# Learning from changes to a nanobody against a bacterial response regulator

The target is a response regulator from Bacteria: MAKVLIVDDEENIRYLYSEELKADGYEVITADSGYKLLERIEKERPDIILLDIKMADYNGLDLLQDIRNKYYNLPVILCTAYDSYKSDVKTIAADSYVIKSFDLTELKKRITQALETMVPET

The starting design is a nanobody, numbered sequentially along the chain shown: QVQLVESGGGLVQAGGSLRLSCAASGFTSPILAMAWYRQAPGKEREWVAAIVERNGRTKYADSVKGRFTISRDNAKNTVYLQMNSLKPEDTAVYYCYVWSDRDYWGQGTQVTVSA

Here is the predicted structure of the unmutated complex.
Amino acid sequence: MAKVLIVDDEENIRYLYSEELKADGYEVITADSGYKLLERIEKERPDIILLDIKMADYNGLDLLQDIRNKYYNLPVILCTAYDSYKSDVKTIAADSYVIKSFDLTELKKRITQALETMVPET
Amino acid sequence: QVQLVESGGGLVQAGGSLRLSCAASGFTSPILAMAWYRQAPGKEREWVAAIVERNGRTKYADSVKGRFTISRDNAKNTVYLQMNSLKPEDTAVYYCYVWSDRDYWGQGTQVTVSA
Repeated sequence: MAKVLIVDDEENIRYLYSEELKADGYEVITADSGYKLLERIEKERPDIILLDIKMADYNGLDLLQDIRNKYYNLPVILCTAYDSYKSDVKTIAADSYVIKSFDLTELKKRITQALETMVPET
Repeated sequence: QVQLVESGGGLVQAGGSLRLSCAASGFTSPILAMAWYRQAPGKEREWVAAIVERNGRTKYADSVKGRFTISRDNAKNTVYLQMNSLKPEDTAVYYCYVWSDRDYWGQGTQVTVSA
């Protein structure tokens, strides 16, 4: 059973995605910002992160950079309301880029793929 | 101390090929992605092709897909752009880009494609 960390400043997204993923058998934890995110990751040891790009006080691409520099192999899916980021080169460093939707079909597919194709390194 | 050195640009007739190289040195943080951008006169710099170190994934702008190939020599930290079937609209300064602990840019190499 994989542990998913959802980082998104929108309460309705955190609630919907958490409930949907728990129903699929995931353990789910949430964060409403990037505040001390690396400390949270070290404490909670999630298997995958769903990371919003545009948050009030945090840029998800900057957080992705931080995660890759310390947890190089930890899967990260960028999950955002904005299609305009898909051509940003920094987004290709994530495992996937998914547009936020109330239909989680694509997101669930990308989570399964990221967990199956990524081999963690120590 | 970080250095990005591009080479391989030049003048070529339409339909021809060029291979750009970018040698990267001096990095102390992991390289997250390497890419090529280009800037034509009077236009904004645009992304062309990218490669991700972690998984080898590549991505291309629609305008170059099928004609350009990005590749990397891991032993030398060198990224290449093989440009085939060149068109006059490919004329631009091509910049090497590396994302690591911040953005790093090369000085650029001119590619000119004559009709």

Every structure and binding outcome described here is computed by a model, not measured in a laboratory.

## 1. Positions 50 and 103

Does putting leucine in place of Ala50 and glycine in place of Asp103 damage binding to the target? It does; predicted binding suffers badly, and the starting design remains the working design.

Ala50, in the second binding loop (CDR2), packs on the target's Val89 and Ile92. Asp103, in CDR3, forms a salt bridge with the target's Lys90. The variant has no reliably modelled pose, so its new contacts can't be read. Glycine has no side chain to carry a charge, which probably costs the salt bridge, but the two changes can't be judged separately here.

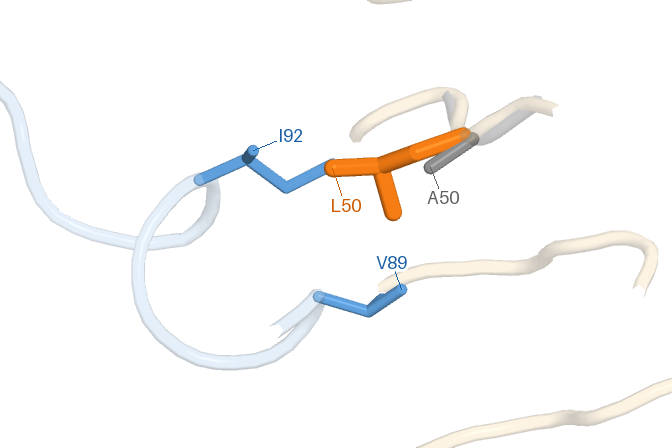
Leucine (orange) in place of the binder's Ala50 (gray), laid onto the earlier design's pose, with the target's Val89 and Ile92 in blue. Here and below, any dashes link polar atoms that lie close in one sampled model; the text follows the consensus of the predictions, so the two can differ.

## 2. Positions 50, 53 and 57

Would a variant with tryptophan in place of Ala50, tryptophan in place of Glu53 and lysine in place of Arg57 be a stronger or a weaker candidate for binding the target? Neither; it is predicted to be roughly equivalent, and the working design stays as it is.

All three positions are in CDR2. Trp50 keeps Ala50's contact with the target's Val89 but exchanges Ile92 for Lys90. Position 53 only grazes the target's Tyr72, before and after. Arg57's side chain hydrogen-bonds to the backbone of the target's Asp95, whereas Lys57 just brushes Ile92. Elsewhere, the binder's Ile31 gains a backbone hydrogen bond to Tyr72, and its Trp99 loses contact with Leu64. Gains and losses may roughly cancel.

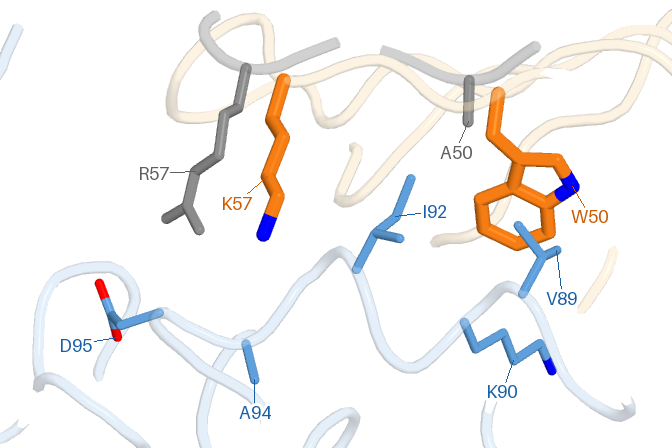
Tryptophan in place of Ala50 and lysine in place of Arg57, with the target's Val89, Lys90, Ile92, Ala94 and Asp95.

## 3. Positions 32, 99 and 101

Should the variant with asparagine in place of Leu32, leucine in place of Trp99 and asparagine in place of Asp101 be considered a downgrade from the working design? Yes, a large one by prediction, so none of the three is kept.

In the working design, Leu32 in CDR1 packs on the target's Gln65, Arg68 and Tyr72. Trp99 in CDR3 covers Leu64, Gln65, Lys90 and Ala93, while the backbone of Asp101 hydrogen-bonds to Gln65. The model finds no dependable pose for the variant. Swapping greasy leucine for polar asparagine, and broad tryptophan for smaller leucine, likely weakens the packing, though the blame can't be divided.

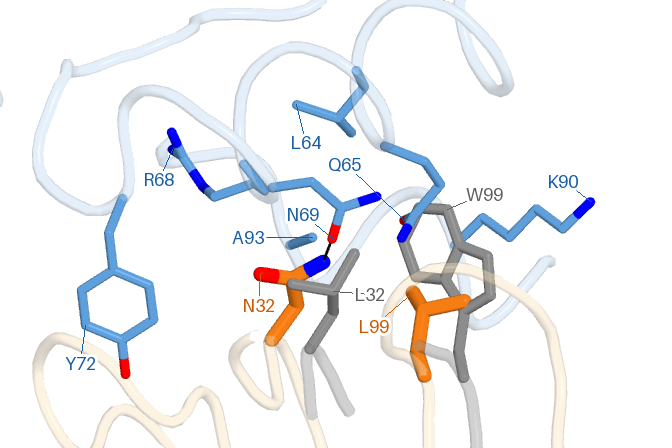
Asparagine in place of Leu32 and leucine in place of Trp99, with the target's Leu64, Gln65, Arg68, Asn69, Tyr72, Lys90 and Ala93.

## 4. Position 53

Had the designers chosen isoleucine in place of Glu53, would the binder have held onto the target more firmly? No, less firmly, according to the prediction, and Glu53 stays.

This CDR2 residue makes only a light touch on the target's Tyr72, and isoleucine does the same. The contacts therefore don't explain the loss.

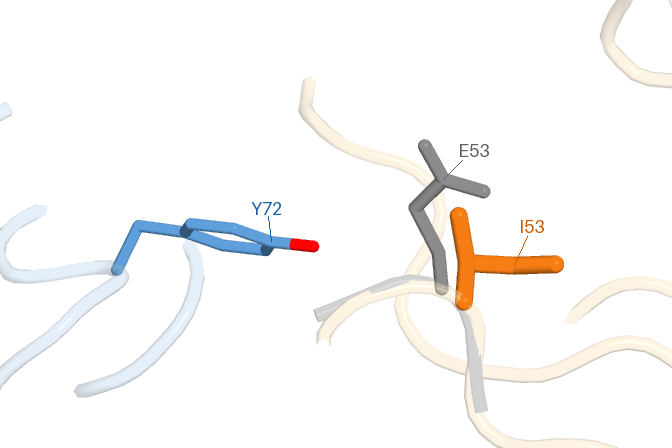
Isoleucine in place of Glu53, with the target's Tyr72.

## 5. Position 97

Where does the variant with tryptophan in place of Tyr97 land relative to the working design? Above it, by prediction, and it becomes the new working design.

Tyr97, in CDR3, lightly touches the target's Lys90. Trp97 packs fully on both Lys90 and Val89. The larger aromatic surface probably covers more of this patch, where a greasy valine sits beside the long side chain of a lysine.

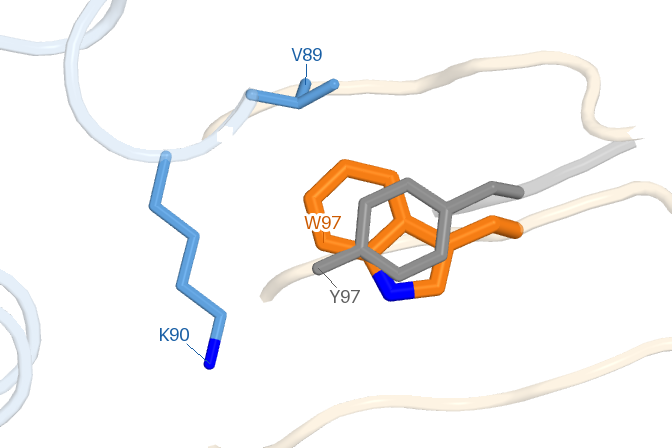
Tryptophan in place of Tyr97, with the target's Val89 and Lys90.

## 6. Positions 53 and 54

Is the pairing of aspartate in place of Glu53 with lysine in place of Arg54 an upgrade over the working design? No, it's a sideways move in the prediction, and neither change is carried forward.

Asp53 hydrogen-bonds to the target's Tyr72, which Glu53 only grazes. Lys54 preserves most of what Arg54 does in CDR2: a salt bridge with Asp95, a backbone hydrogen bond to Tyr72, and packing on Arg68 and Tyr72, now with Asn73 added. It also keeps a positive charge near the target's Arg68. Retaining the charge that pairs with Asp95 may be why so little shifts.

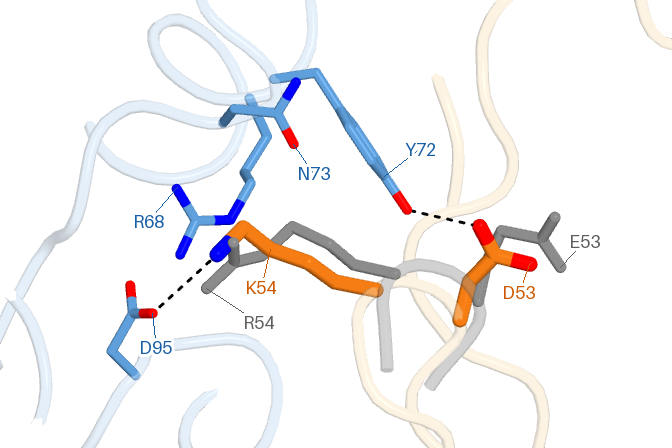
Lysine in place of Arg54 and aspartate in place of Glu53, with the target's Arg68, Tyr72, Asn73 and Asp95.

## 7. Position 103

Does serine in place of Asp103 damage binding to the target? It does; predicted binding falls sharply, and Asp103 remains.

This time the position is tested alone. The aspartate's salt bridge with the target's Lys90 disappears, and Ser103 merely brushes that lysine. Serine is polar but uncharged, so the likely cost is the lost charge pairing.

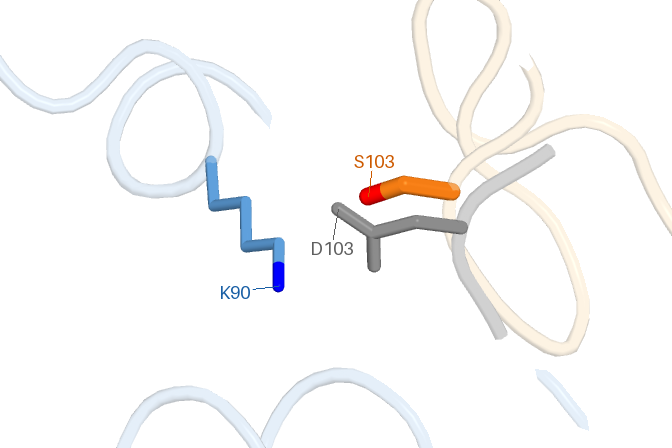
Serine in place of Asp103, with the target's Lys90.

## 8. Position 50

Would the variant with leucine in place of Ala50 be a stronger or a weaker candidate for binding the target? Much weaker, the model predicts, so the alanine stays.

In the current working design, Ala50 only lightly touches the target's Val89 and Ile92. Leu50 packs on both, yet the design fares far worse. The listed contacts don't explain this. Nor is size alone a safe answer, since the still larger tryptophan was tolerated here alongside two other changes.

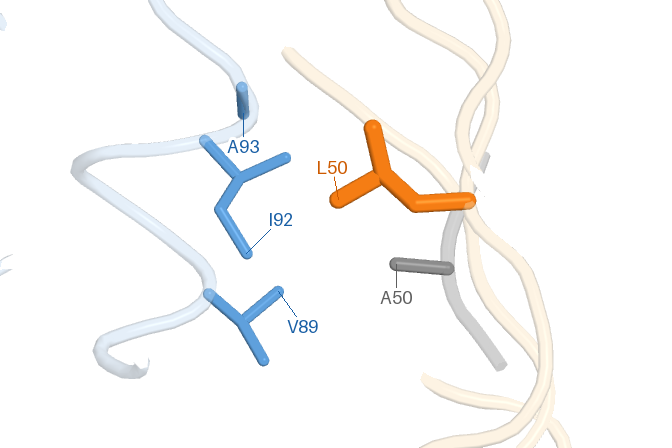
Leucine in place of Ala50, with the target's Val89, Ile92 and Ala93.

## 9. Position 54

Should the variant with leucine in place of Arg54 be considered a downgrade from the working design? Yes, a downgrade in predicted binding, and Arg54 is retained.

Leu54 still packs on the target's Tyr72 and keeps the backbone hydrogen bond to it. What goes is the salt bridge with Asp95 and the packing on Arg68. Leucine carries no charge to pair with Asp95, which probably outweighs any relief from removing a positive charge near Arg68.

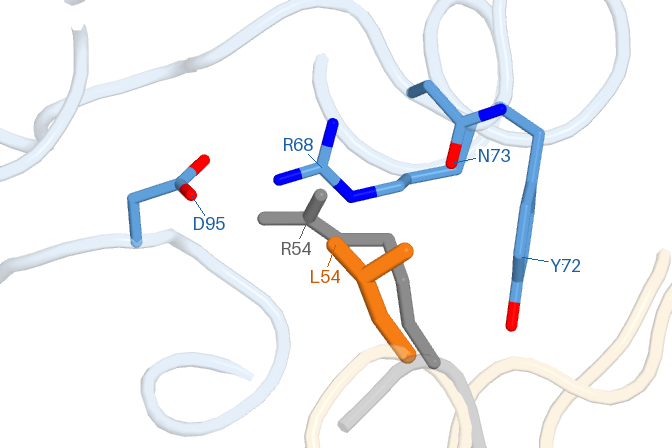
Leucine in place of Arg54, with the target's Arg68, Tyr72, Asn73 and Asp95.

## 10. Positions 30 and 33

Had the designers chosen tyrosine in place of Pro30 together with valine in place of Ala33, would the binder have held onto the target more firmly? Yes, more firmly, by prediction, and both changes enter the working design.

Both sit in CDR1. Tyr30 keeps Pro30's packing on the target's Asn69 and Tyr72 and adds a backbone hydrogen bond to Asn69. Ala33 has no steady contact with the target, while Val33 packs on Ile92 and Ala93. Nearby, Ser100 gains a backbone hydrogen bond to Gln65, as Trp99 loses its own bond there and Leu32 its packing on Tyr72. Extra greasy contact from valine may help, but the pair is tested only together.

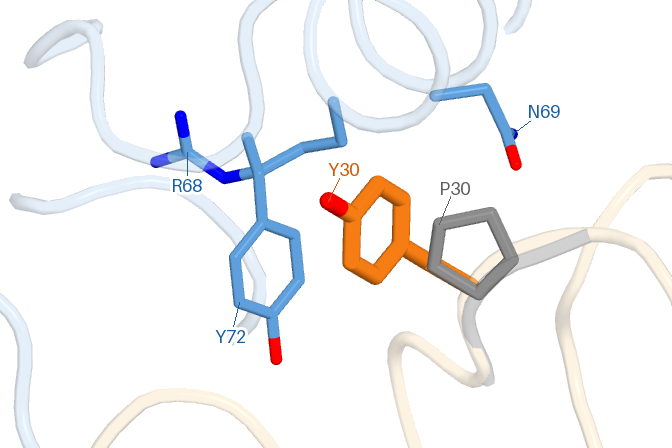
Tyrosine in place of Pro30, with the target's Arg68, Asn69 and Tyr72.

## 11. Positions 52, 53 and 97

Where does the variant with phenylalanine in place of Val52, leucine in place of Glu53 and tyrosine in place of Trp97 land relative to the working design? On par, as far as the model can tell, so the working design doesn't change.

In CDR2, Val52 packs on the target's Ile92; Phe52 reaches Arg68, Ile92 and Ala93. Leu53 touches Tyr72 as faintly as Glu53 does. In CDR3, Tyr97 keeps Val89 but gives up Lys90. The wider reach at 52 may offset the smaller aromatic at 97, though the combination can't prove it.

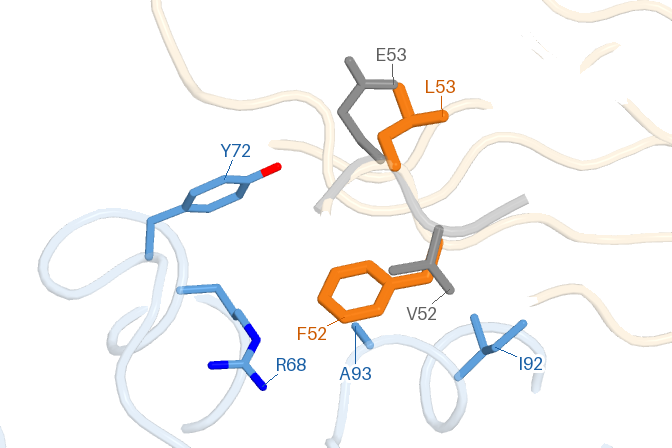
Phenylalanine in place of Val52 and leucine in place of Glu53, with the target's Arg68, Tyr72, Ile92 and Ala93.

## 12. Position 52

Is phenylalanine in place of Val52, made alone, an upgrade over the working design? No, it's a predicted downgrade, and Val52 stays for now.

Phe52 packs on the target's Ile92 and Ala93, one residue more than valine manages, and Leu32 regains Tyr72. Against that, Tyr30 loses its backbone hydrogen bond to Asn69. This mixed picture doesn't clearly account for the result.

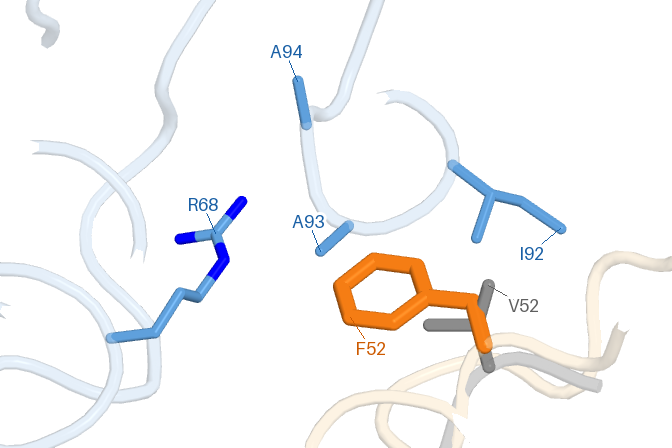
Phenylalanine in place of Val52, with the target's Arg68, Ile92, Ala93 and Ala94.

## 13. Positions 54 and 59

Does tyrosine in place of Arg54, with methionine in place of Lys59, damage binding to the target? It does; predicted binding drops heavily, and both original residues stay.

Tyr54 packs on the target's Tyr72 and Asn73 and hydrogen-bonds to Asp95, but the salt bridge is gone. Lys59, also in CDR2, uses its side chain to hydrogen-bond to the backbone of Lys86; Met59 packs on Val89 and Ile92 instead. Two positively charged side chains give way to uncharged ones, which likely costs polar pairing, though their shares are unknown.

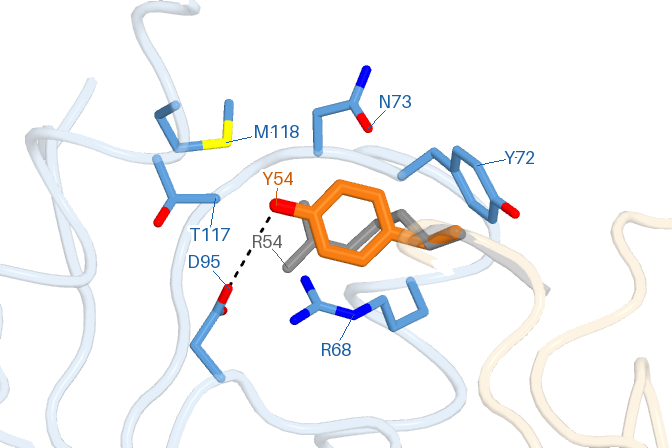
Tyrosine in place of Arg54, with the target's Arg68, Tyr72, Asn73, Asp95, Thr117 and Met118.

## 14. Positions 52, 53 and 55

Would a variant with phenylalanine in place of Val52, leucine in place of Glu53 and aspartate in place of Asn55 be a stronger or a weaker candidate for binding the target? Stronger, the prediction says, and all three changes join the working design.

Phe52 again packs on the target's Arg68, Ile92 and Ala93. Leu53 still barely meets Tyr72, and position 55 has no steady contact before or after. Leu32 regains Tyr72, and Arg54's side chain hydrogen-bonds to that residue's backbone, while Val33 loses Ala93. Because Phe52 alone fares worse, the gain belongs to the combination; the contacts don't show what Asp55 adds.

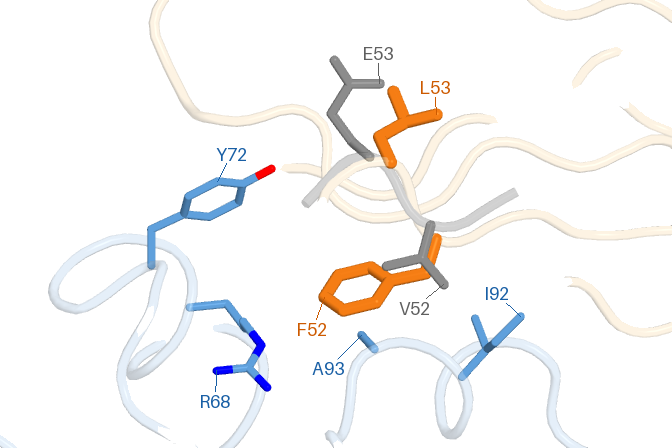
Phenylalanine in place of Val52 and leucine in place of Glu53, with the target's Arg68, Tyr72, Ile92 and Ala93.

## 15. Positions 30, 33 and 102

Should the variant with methionine in place of Tyr30, alanine in place of Val33 and lysine in place of Arg102 be considered a downgrade from the working design? Yes, a steep one by prediction, and none of the changes is kept.

Met30 holds the target's Tyr72 but loses Asn69. Ala33 only skims Ile92, where Val33 packs. Position 102, in CDR3, grazes Gln65 either way. The smaller alanine probably gives up useful greasy contact, but the three changes aren't separated.

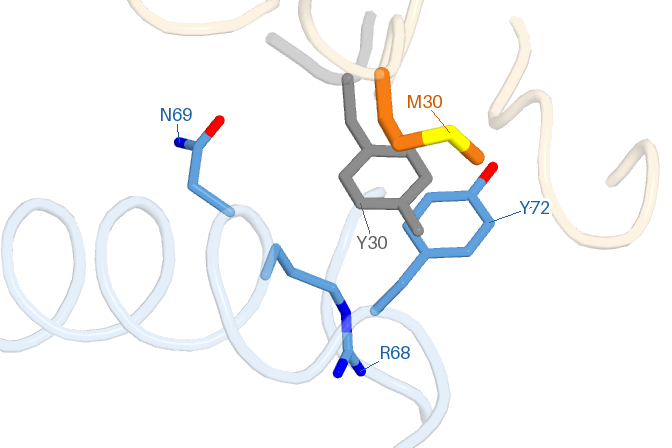
Methionine in place of Tyr30, with the target's Arg68, Asn69 and Tyr72.

## 16. Positions 29, 33 and 99

Had the designers chosen histidine in place of Ser29, tyrosine in place of Val33 and glutamate in place of Trp99, would the binder have held onto the target more firmly? No, far less firmly, in the model's estimate, and the working design stands.

Ser29 only skims the target's Asn69, and Val33 packs on Ile92. Trp99 is the broad contact, covering Leu64, Gln65, Lys90 and Ala93. No trustworthy pose emerges for the variant. Glutamate lacks tryptophan's aromatic surface, a likely part of the loss, although the other changes may contribute.

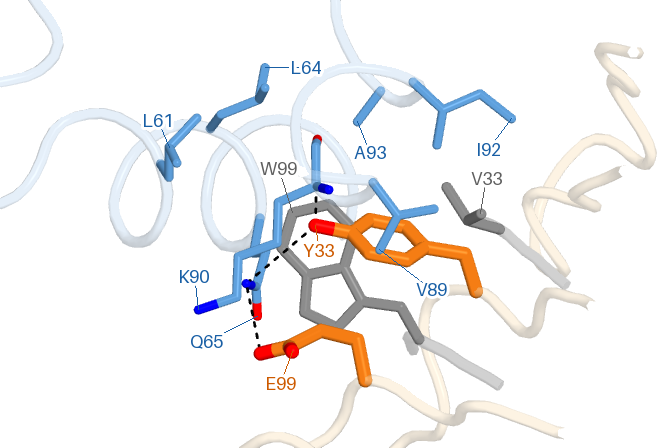
Glutamate in place of Trp99 and tyrosine in place of Val33, with the target's Leu61, Leu64, Gln65, Val89, Lys90, Ile92 and Ala93.

## The final design

The best design by prediction is the one reached with Phe52, Leu53 and Asp55, which also carries Tyr30, Val33 and Trp97. It is predicted to bind far better than the starting design: QVQLVESGGGLVQAGGSLRLSCAASGFTSYILVMAWYRQAPGKEREWVAAIFLRDGRTKYADSVKGRFTISRDNAKNTVYLQMNSLKPEDTAVYYCWVWSDRDYWGQGTQVTVSA

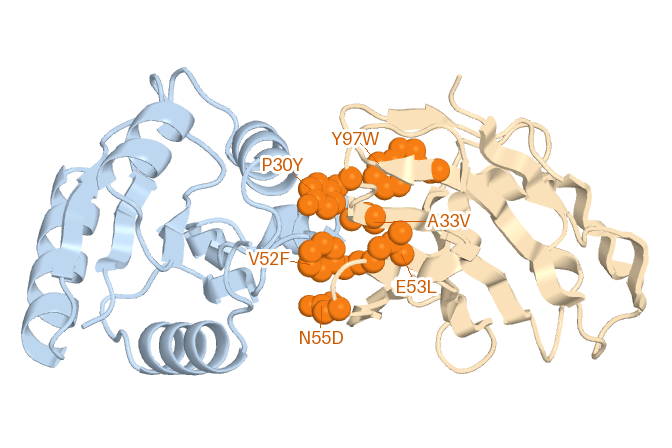
The whole final complex, with the target in pale blue, the binder in pale orange, and the side chains that differ from the start as orange spheres.

## What this target wants from a binder

The predictions favor a greasy, aromatic center with charges placed around it. At 99, tryptophan spans the target's Leu64, Gln65, Lys90 and Ala93; both variants that replace it fail badly, though always with other changes. At 97, tryptophan is favored over tyrosine for covering Val89 and Lys90. Leu32 and Val33 add greasy contact in CDR1, with Tyr30 beside them, but their separate worth is unproven.

Charge matters most clearly at 103, where aspartate pairs with Lys90 and an uncharged residue is best avoided. Position 54 wants a positive side chain to meet Asp95: lysine appears to serve, while leucine does not. Lys59 is probably worth keeping for its bond to the backbone of Lys86.

Avoid leucine at 50, even though its contacts look good. Treat 52, 53 and 55 as a set: phenylalanine at 52 is favored with its partners, not alone, and isoleucine at 53 is unfavorable by itself. More contact, these predictions suggest, doesn't always mean better binding.